# Design review: a nanobody against tail completion protein gp17

The target is tail completion protein gp17 from Bacillaceae.

Target sequence: MDSLDMFYQALKADPYISEQVGPRIKYYEYPESGDVDKPYMVLEEIAPSEPGSYADGTWLTLSVFVHVEIWSPNRTTTRLLAEKVRDHIWDTFKIRQVGGLTEYDNEVFRDARRYQGSVYREDLDQL

Starting nanobody, numbered sequentially like the target: QVQLVESGGGSVQAGGSLRLSCAASGSTSNIAKYGWFRQAPGKEREGVAALSSYSGRTYYANSVKGRFTVSLDNAKNTVYLQMNSLKPEDTALYYCAASYFLGAKDLSESEYKYWGQGTQVTVSA

Predicted complex (target, then binder):
């Protein structure tokens, strides 16, 4: 299981995120045929995961560095989604927000945040 | 703030090749994607190629697929457009663009906030 699948499964499991975004959580880009009048999310790895925390000739953790992007026509929805993602990813994985920026243009609210941390190798096997 | 400067434009006969460069400076570490656009006289500006700065995945307009290649040199913060098998209809002012967001339509100019001044490409029959 890679870091995008980890994020996708966790985000999909959150009731608020699932209610607002539904199936509109995509990797790399949101499709041209997709509904852009409703909230949607785009995920992409900023860097590939790397092994870490070596012990006894093996590694114990994998690094995670992921860009999570939210687009929505509603200011409050965009803000709440972004905060819910931040808090849920922290609660689930102890992966923290390490950067972010927002834009408003032509009545579209955009939020892009970067999440960085490490997950235990054993925890990935049980997802 | 991102500044983009295109170079490499010029005149070439049909069937020839040109390589455009776009040097990015300023707050480049957060750029999620780059795009190349072009505007022929009397026409609207259209997307030509785009590239994710994270994964390196690329997108091309149907009219240039197989002839144009976009690439990024992260060390130089420079995006290239290699244009082969050029046709007179490729004649246009070519623009480099950048965005902090991945978005939905990589070849739509509305998804890009930062733009260069453009470099002219002229292809003679």
């Amino acid at each position: 299981m890679d870091s995008l699948d980890m994020f996708y499964q966790a985000l999909k499991a959150d009731p608020y995120i699932s209610e607002q975004v539904g199936p509109r959580i995509k990797y790399y880009e949101y499709p041209e045929s997709g509904d852009v009048d409703k909230p949607y999310m785009v995920l992409e790895e900023i860097a590939p995961s790397e092994p870490g925390s070596y012990a006894d000739g093996t590694w114990l953790t994998l690094s995670v560095f992921v860009h999570v992007e939210i687009w929505s026509p509603n200011r409050t929805t965009t803000r709440l989604l972004a905060e819910k993602v931040r808090d849920h990813i922290w609660d689930t994985f102890k992966i923290r927000q390490v950067g972010g920026l927002t834009e408003y243009d032509n009545e579209v609210f955009r939020d892009a945040r970067r999440y960085q941390g490490s997950v235990y190798r054993e925890d990935l096997d049980q997802l | 703030q991102v500044q983009l400067v295109e170079s490499g434009g010029g005149s070439v006969q049909a069937g020839g090749s040109l390589r455009l460069s776009c040097a990015a400076s300023g707050s480049t570490s957060n750029i999620a994607k780059y795009g190349w656009f072009r505007q022929a006289p009397g026409k609207e500006r259209e997307g030509v190629a785009a590239l994710s700065s994270y994964s390196g995945r690329t997108y091309y307009a149907n009219s240039v697929k197989g002839r144009f290649t976009v690439s990024l040199d992260n060390a130089k913060n420079t995006v290239y457009l290699q244009m082969n098998s050029l046709k007179p209809e490729d004649t246009a002012l070519y623009y480099c663009a950048a965005s902090y967001f991945l978005g939905a339509k990589d070849l739509s100019e509305s998804e890009y906030k930062y733009w260069g001044q453009g470099t002219q490409v002229t292809v003679s029959a």

All structures here are computed, and every effect on binding is a prediction drawn from them rather than a measurement.

## 1. Position 54

Summary for tyrosine 54 to alanine: a predicted setback. In the starting template, this CDR2 tyrosine packs against the target's Glu44, Ile46 and His67 and hydrogen bonds to its His67 and Arg114. Alanine removes ring and hydroxyl together, and no reliable complex emerges. A methyl group is probably too small to cover this patch. The template is unchanged.

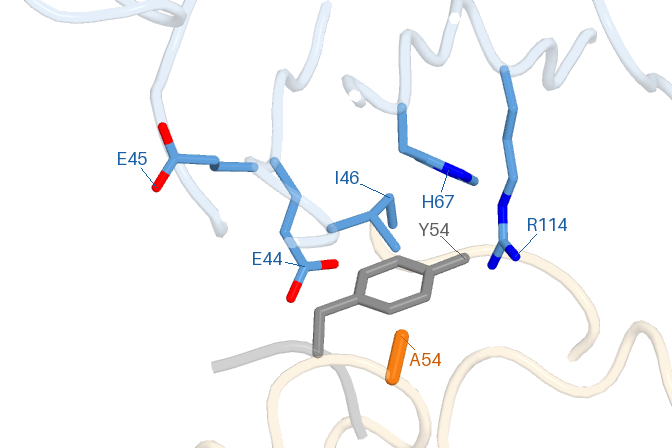
Tyrosine 54 to alanine near Glu44, Ile46, His67 and Arg114, with the old side chain gray, the new one orange and target residues blue. Each close-up shows one of several predicted models, with close polar atoms joined by dashes; some don't hold up in repeat predictions, and the text doesn't count them.

## 2. Position 110

The serine 110 to tyrosine variant is predicted to bind about as well as the template. This CDR3 serine has no consistent target contact, and tyrosine only grazes the target's Asp105, Asn106 and Arg110. Elsewhere, binder Lys105 stops packing against target Glu32. The ring seems tolerated at this edge but adds little, so the mutation is not kept.

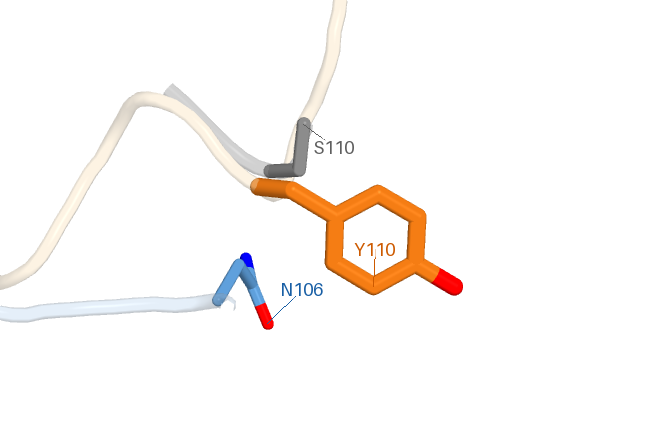
Serine 110 to tyrosine beside target Asn106.

## 3. Position 100

For the tyrosine 100 to leucine variant, predicted binding is weaker than the template's. The CDR3 tyrosine rests against target Leu101, and with leucine in its place the complex cannot be modeled with confidence. Hydrophobicity alone appears insufficient; a flat ring may fit better or help shape the loop. Tyr100 stays.

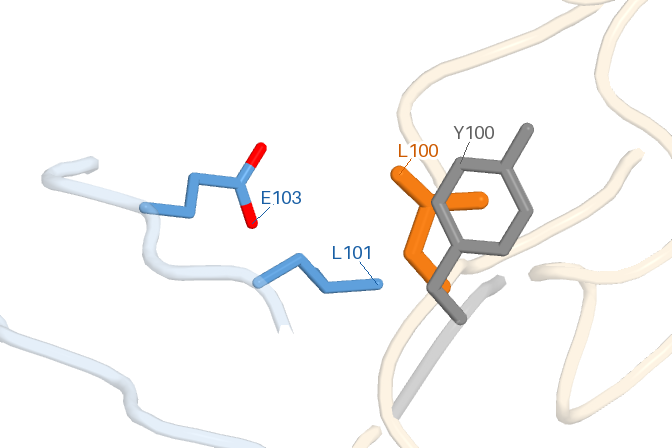
Tyrosine 100 to leucine near target Leu101 and Glu103.

## 4. Position 54

With tyrosine 54 mutated to serine, modeled binding appears diminished. Serine offers a hydroxyl, but on a side chain probably too short to reach target His67 and Arg114 or cover Ile46. As with alanine, no dependable binding geometry is found, which suggests the site needs bulk. The template stands.

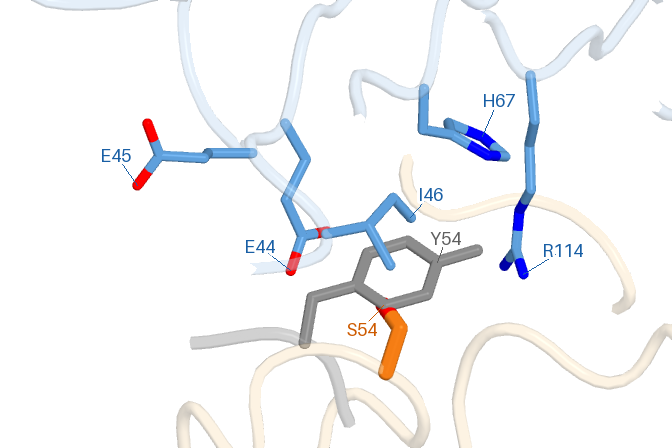
Tyrosine 54 to serine near target Glu44, Ile46, His67 and Arg114.

## 5. Positions 29, 52, 54 and 105

Summary for serine 29 to aspartate, serine 52 to tyrosine, tyrosine 54 to phenylalanine and lysine 105 to glycine: a predicted improvement. All are carried into the new template.

Phe54 gives up the tyrosine's hydrogen bonds but packs against the target's Glu44, Ile46, His67 and Arg114, so the hydroxyl looks dispensable. In CDR3, Gly105 trades lysine's packing on target Glu32 for a backbone hydrogen bond with target Tyr30. In CDR1, Asp29 loses a backbone hydrogen bond to target Arg114 and only brushes it. Tyr52 in CDR2 drops serine's hydrogen bond to target Glu44 and finds no stable partner.

Meanwhile, binder Arg57 gains a salt bridge to target Glu29, and binder Asp106 no longer sits close to that like charge. Better electrostatics may contribute, but no single mutation can be credited.

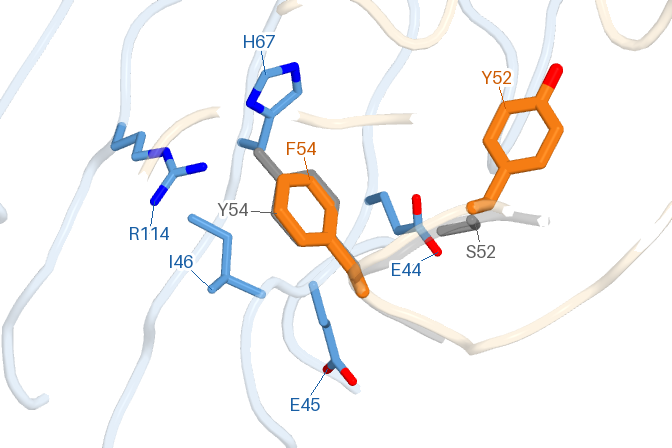
Tyrosine 54 to phenylalanine and serine 52 to tyrosine near target Glu44, Ile46, His67 and Arg114.

## 6. Positions 101, 102, 103 and 112

The variant combining phenylalanine 101 to methionine, leucine 102 to tyrosine, glycine 103 to asparagine and tyrosine 112 to methionine is predicted to bind far worse. It is discarded.

In the template's CDR3, Phe101 lies among the target's Glu69, Trp71, Leu101, Glu103 and Arg110 to Ala112. Binder Leu102 packs against target Val42, Glu44, His67 and Glu69. The backbones of Leu102 and Gly103 hydrogen bond to that Glu69, and Gly103 also pairs with the backbone of target Tyr30. Binder Tyr112 hardly reaches the target. The variant yields no credible complex, probably because this closely fitted stretch is disturbed, though the individual effects cannot be separated.

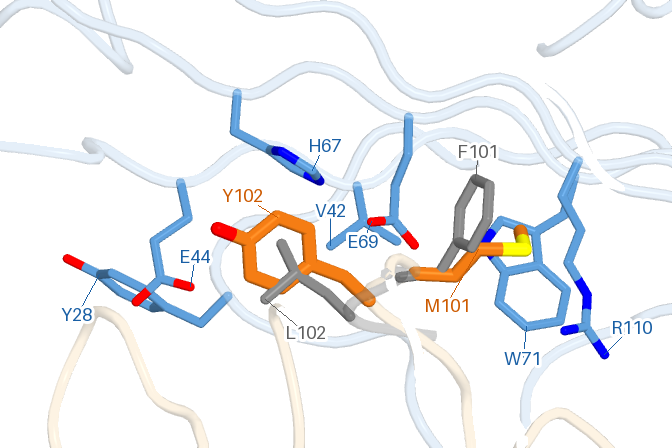
Phenylalanine 101 to methionine and leucine 102 to tyrosine, overlaid on the template's pose near target Val42, His67, Glu69 and Trp71.

## 7. Positions 54 and 110

For phenylalanine 54 to tryptophan together with serine 110 to tyrosine, predicted binding is stronger than the template's. Both are kept. Trp54 covers the same target residues as phenylalanine. Tyr110 retains the backbone hydrogen bond to target Asn106 that serine makes in this template and adds packing there, while losing the bond to target Arg110. Binder Ser55 regains a backbone hydrogen bond to target Glu44. Extra aromatic surface may help, but this trial cannot show which ring is responsible.

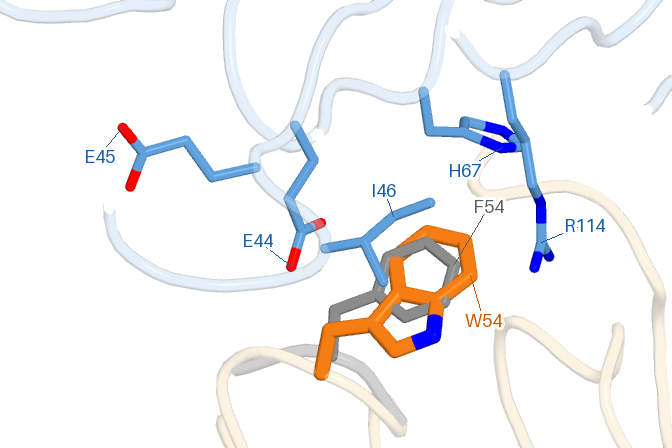
Phenylalanine 54 to tryptophan near target Glu44, Ile46, His67 and Arg114.

## 8. Position 102

In the presence of leucine 102 to valine, modeled binding appears diminished. Valine keeps the backbone hydrogen bond to target Glu69 and still packs against it and Val42, but loses target Glu44 and His67. Leucine's extra carbon probably supplies the reach needed to span these strand residues. Leu102 stays.

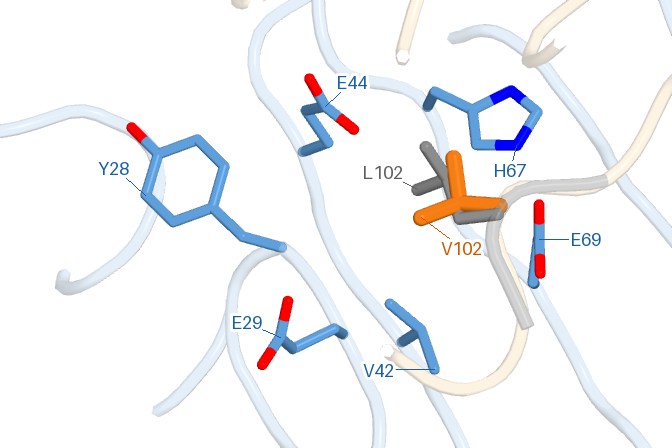
Leucine 102 to valine near target Val42, Glu44, His67 and Glu69.

## 9. Position 52

Summary for tyrosine 52 to arginine: a predicted improvement. Where tyrosine has no lasting contact, arginine forms a salt bridge with target Glu44 and a hydrogen bond to the backbone of target Tyr28. A long, positive side chain seems well matched to this acidic spot.

Neighbors adjust: binder Arg57 gives up its own bond to that backbone, and Trp54 stops packing on target Glu44. In CDR1, Asn30 gains packing and a hydrogen bond with target Gly100. Arg52 joins the template.

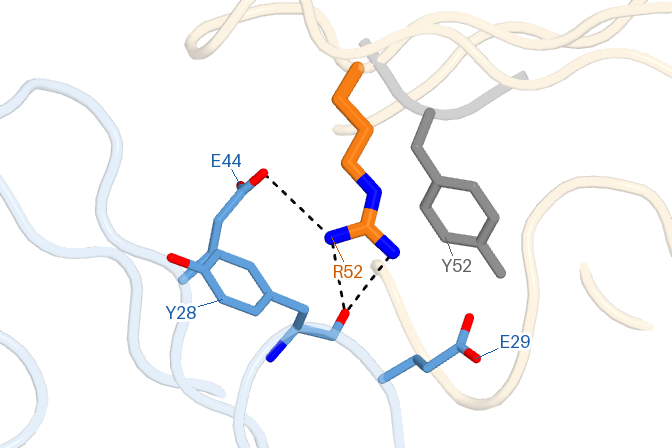
Tyrosine 52 to arginine near target Tyr28, Glu29 and Glu44.

## 10. Positions 54 and 100

The variant with tryptophan 54 to phenylalanine and tyrosine 100 to histidine is expected to bind about the same. Phe54 preserves packing on target Ile46, His67 and Arg114, and His100 still rests on target Leu101, consistent with flat rings suiting both sites. Binder Phe101 picks up target Asp111, while binder Asn30 loses target Gly100. Opposing effects could be canceling. Neither mutation is adopted here.

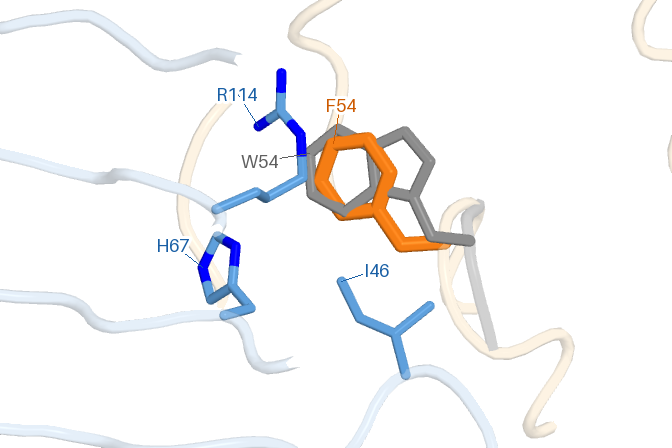
Tryptophan 54 to phenylalanine near target Ile46, His67 and Arg114.

## 11. Position 52

For the arginine 52 to serine variant, predicted binding is far weaker than the template's. Serine only skims target Glu44, losing the salt bridge and the bond to the target's Tyr28 backbone. Binder Asn30 also parts from target Gly100, and small gains elsewhere do not compensate. Together with trial 9, this points to arginine's charge and reach as the useful properties. Arg52 stays.

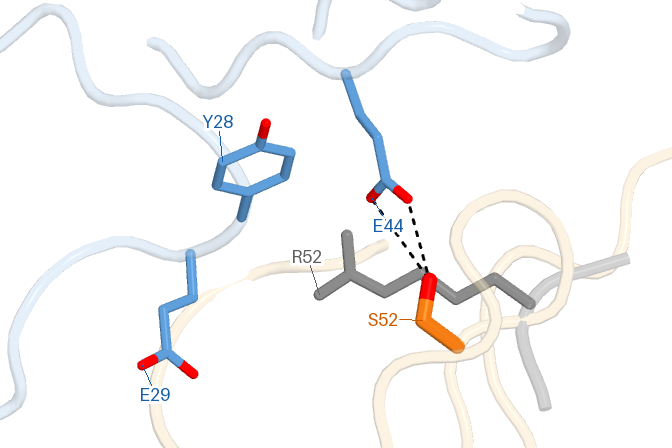
Arginine 52 to serine near target Tyr28, Glu29 and Glu44.

## 12. Positions 54, 101, 102 and 105

With tryptophan 54 to leucine, phenylalanine 101 to leucine, leucine 102 to asparagine and glycine 105 to glutamate, modeled binding appears greatly diminished. No convincing complex forms, and the template stands. The binder loses the rings that meet target Ile46 and Trp71, turns its nonpolar contact with target His67 polar at position 102, and places an acid where Gly105 skirts target Glu29. Any of these could contribute.

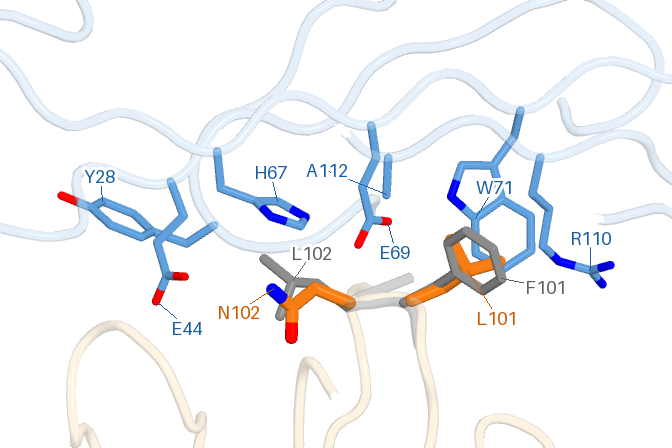
Phenylalanine 101 to leucine and leucine 102 to asparagine, overlaid on the template's pose near target His67, Glu69, Trp71 and Arg110.

## 13. Position 104

Summary for alanine 104 to proline: a large predicted setback. This CDR3 alanine only lightly touches target Glu29 and Tyr30, whereas proline packs against target Trp71. However, binder Arg57 loses its hydrogen bond to target Tyr28 and its salt bridge to Glu44, and binder Asn30 loses its bond to target Gly100. Proline's rigid backbone may reshape the loop and shift the whole nanobody. Ala104 stays.

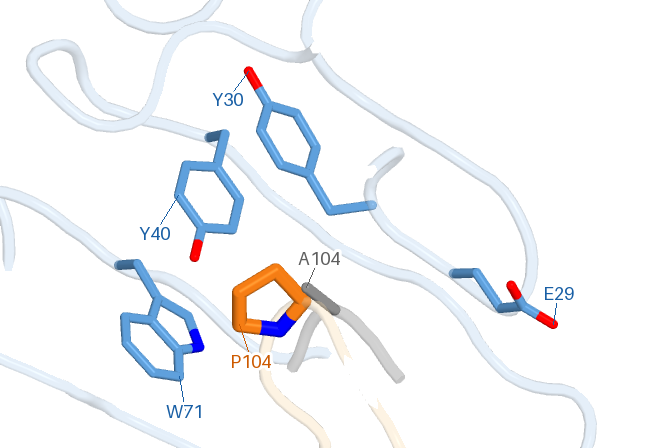
Alanine 104 to proline near target Glu29, Tyr30, Tyr40 and Trp71.

## 14. Position 113

The lysine 113 to tyrosine variant is predicted to bind far worse. Lysine, late in CDR3, forms a salt bridge with target Glu103 and packs on target Asp105. Tyrosine instead packs against and hydrogen bonds to target Arg110, and binder Asn30 loses target Gly100. The new contacts apparently cannot replace a positive charge beside these acids. Lys113 stays.

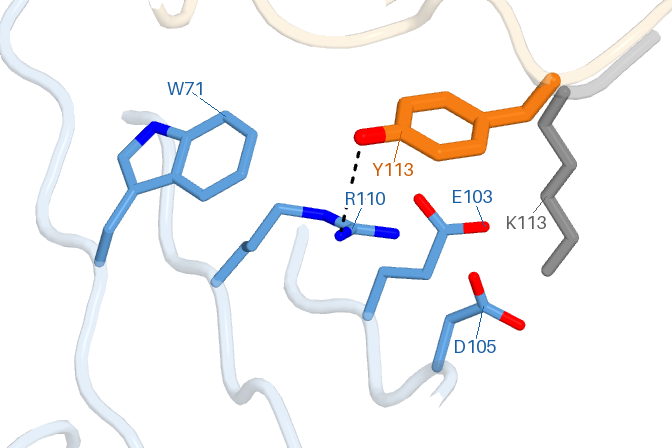
Lysine 113 to tyrosine near target Trp71, Glu103, Asp105 and Arg110.

## 15. Position 54

For tryptophan 54 to phenylalanine alone, predicted binding is stronger than the template's, and the mutation is kept. The smaller ring holds target Ile46 and Arg114 but loses His67, while binder Phe101 gains target Asp111. These contacts do not clearly explain the gain. In hindsight, His100 may have offset this benefit in trial 10, and tryptophan may not have driven the gain in trial 7.

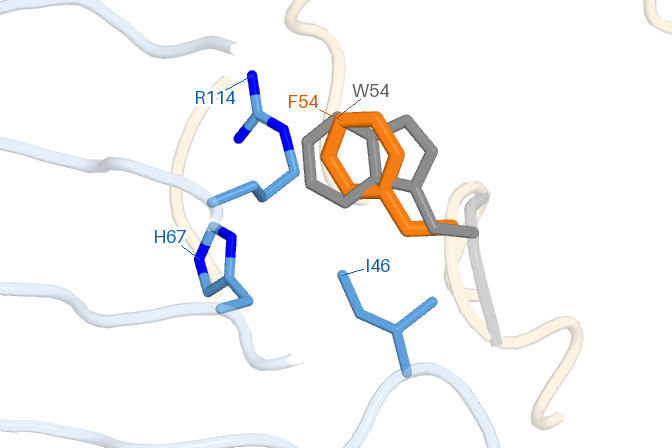
Tryptophan 54 to phenylalanine near target Ile46, His67 and Arg114.

## 16. Positions 52 and 54

In the presence of arginine 52 to asparagine and phenylalanine 54 to glutamine, modeled binding appears greatly diminished. The pair removes the charge facing target Glu44 and the ring against target Ile46 and Arg114, and no trustworthy complex results. Neutral amides probably replace neither, though their separate costs are unknown. The template stands.

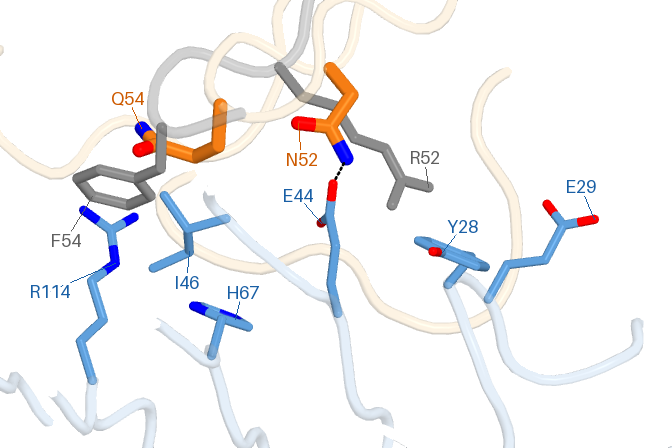
Arginine 52 to asparagine and phenylalanine 54 to glutamine near target Tyr28, Glu44, Ile46 and Arg114.

## The resulting design

The best design comes from trial 15 and is predicted to bind far better than the start, with a confidently modeled interface. It differs from the start by Asp29, Arg52, Phe54, Gly105 and Tyr110.

Final sequence: QVQLVESGGGSVQAGGSLRLSCAASGSTDNIAKYGWFRQAPGKEREGVAALRSFSGRTYYANSVKGRFTVSLDNAKNTVYLQMNSLKPEDTALYYCAASYFLGAGDLSEYEYKYWGQGTQVTVSA

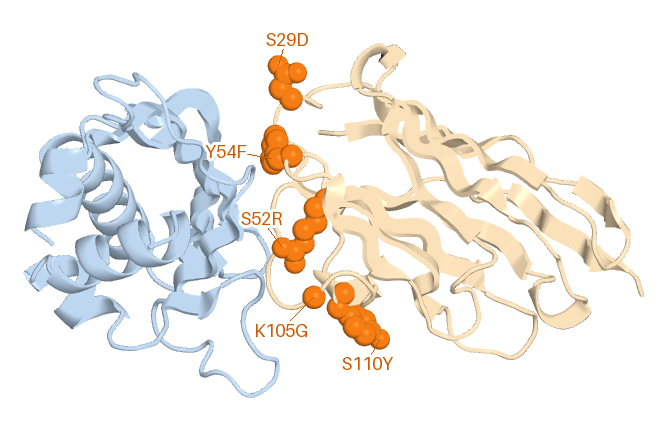
The final complex, with the target pale blue, the binder pale orange and side chains that differ from the start as orange spheres.

## What this target wants

The predictions favor positive side chains facing the target's acids: binder Arg52 and Arg57 at Glu44, and binder Lys113 at Glu103. They also favor an aromatic ring at binder position 54, against target Ile46 and Arg114. Phenylalanine outperforms tryptophan when compared directly.

In CDR3, the models favor keeping Tyr100 against target Leu101, Phe101 in the patch around target Trp71, and Leu102 reaching target Glu44 and His67. Binder Gly103 supplies backbone bonds to target Tyr30 and Glu69, although neither it nor Phe101 is tested alone. The individual value of binder Asp29, Gly105 and Tyr110 remains uncertain.

The predictions argue against small side chains at binder position 54, leucine at 100, valine at 102, proline at 104, and giving up the positive charge at 52 or 113.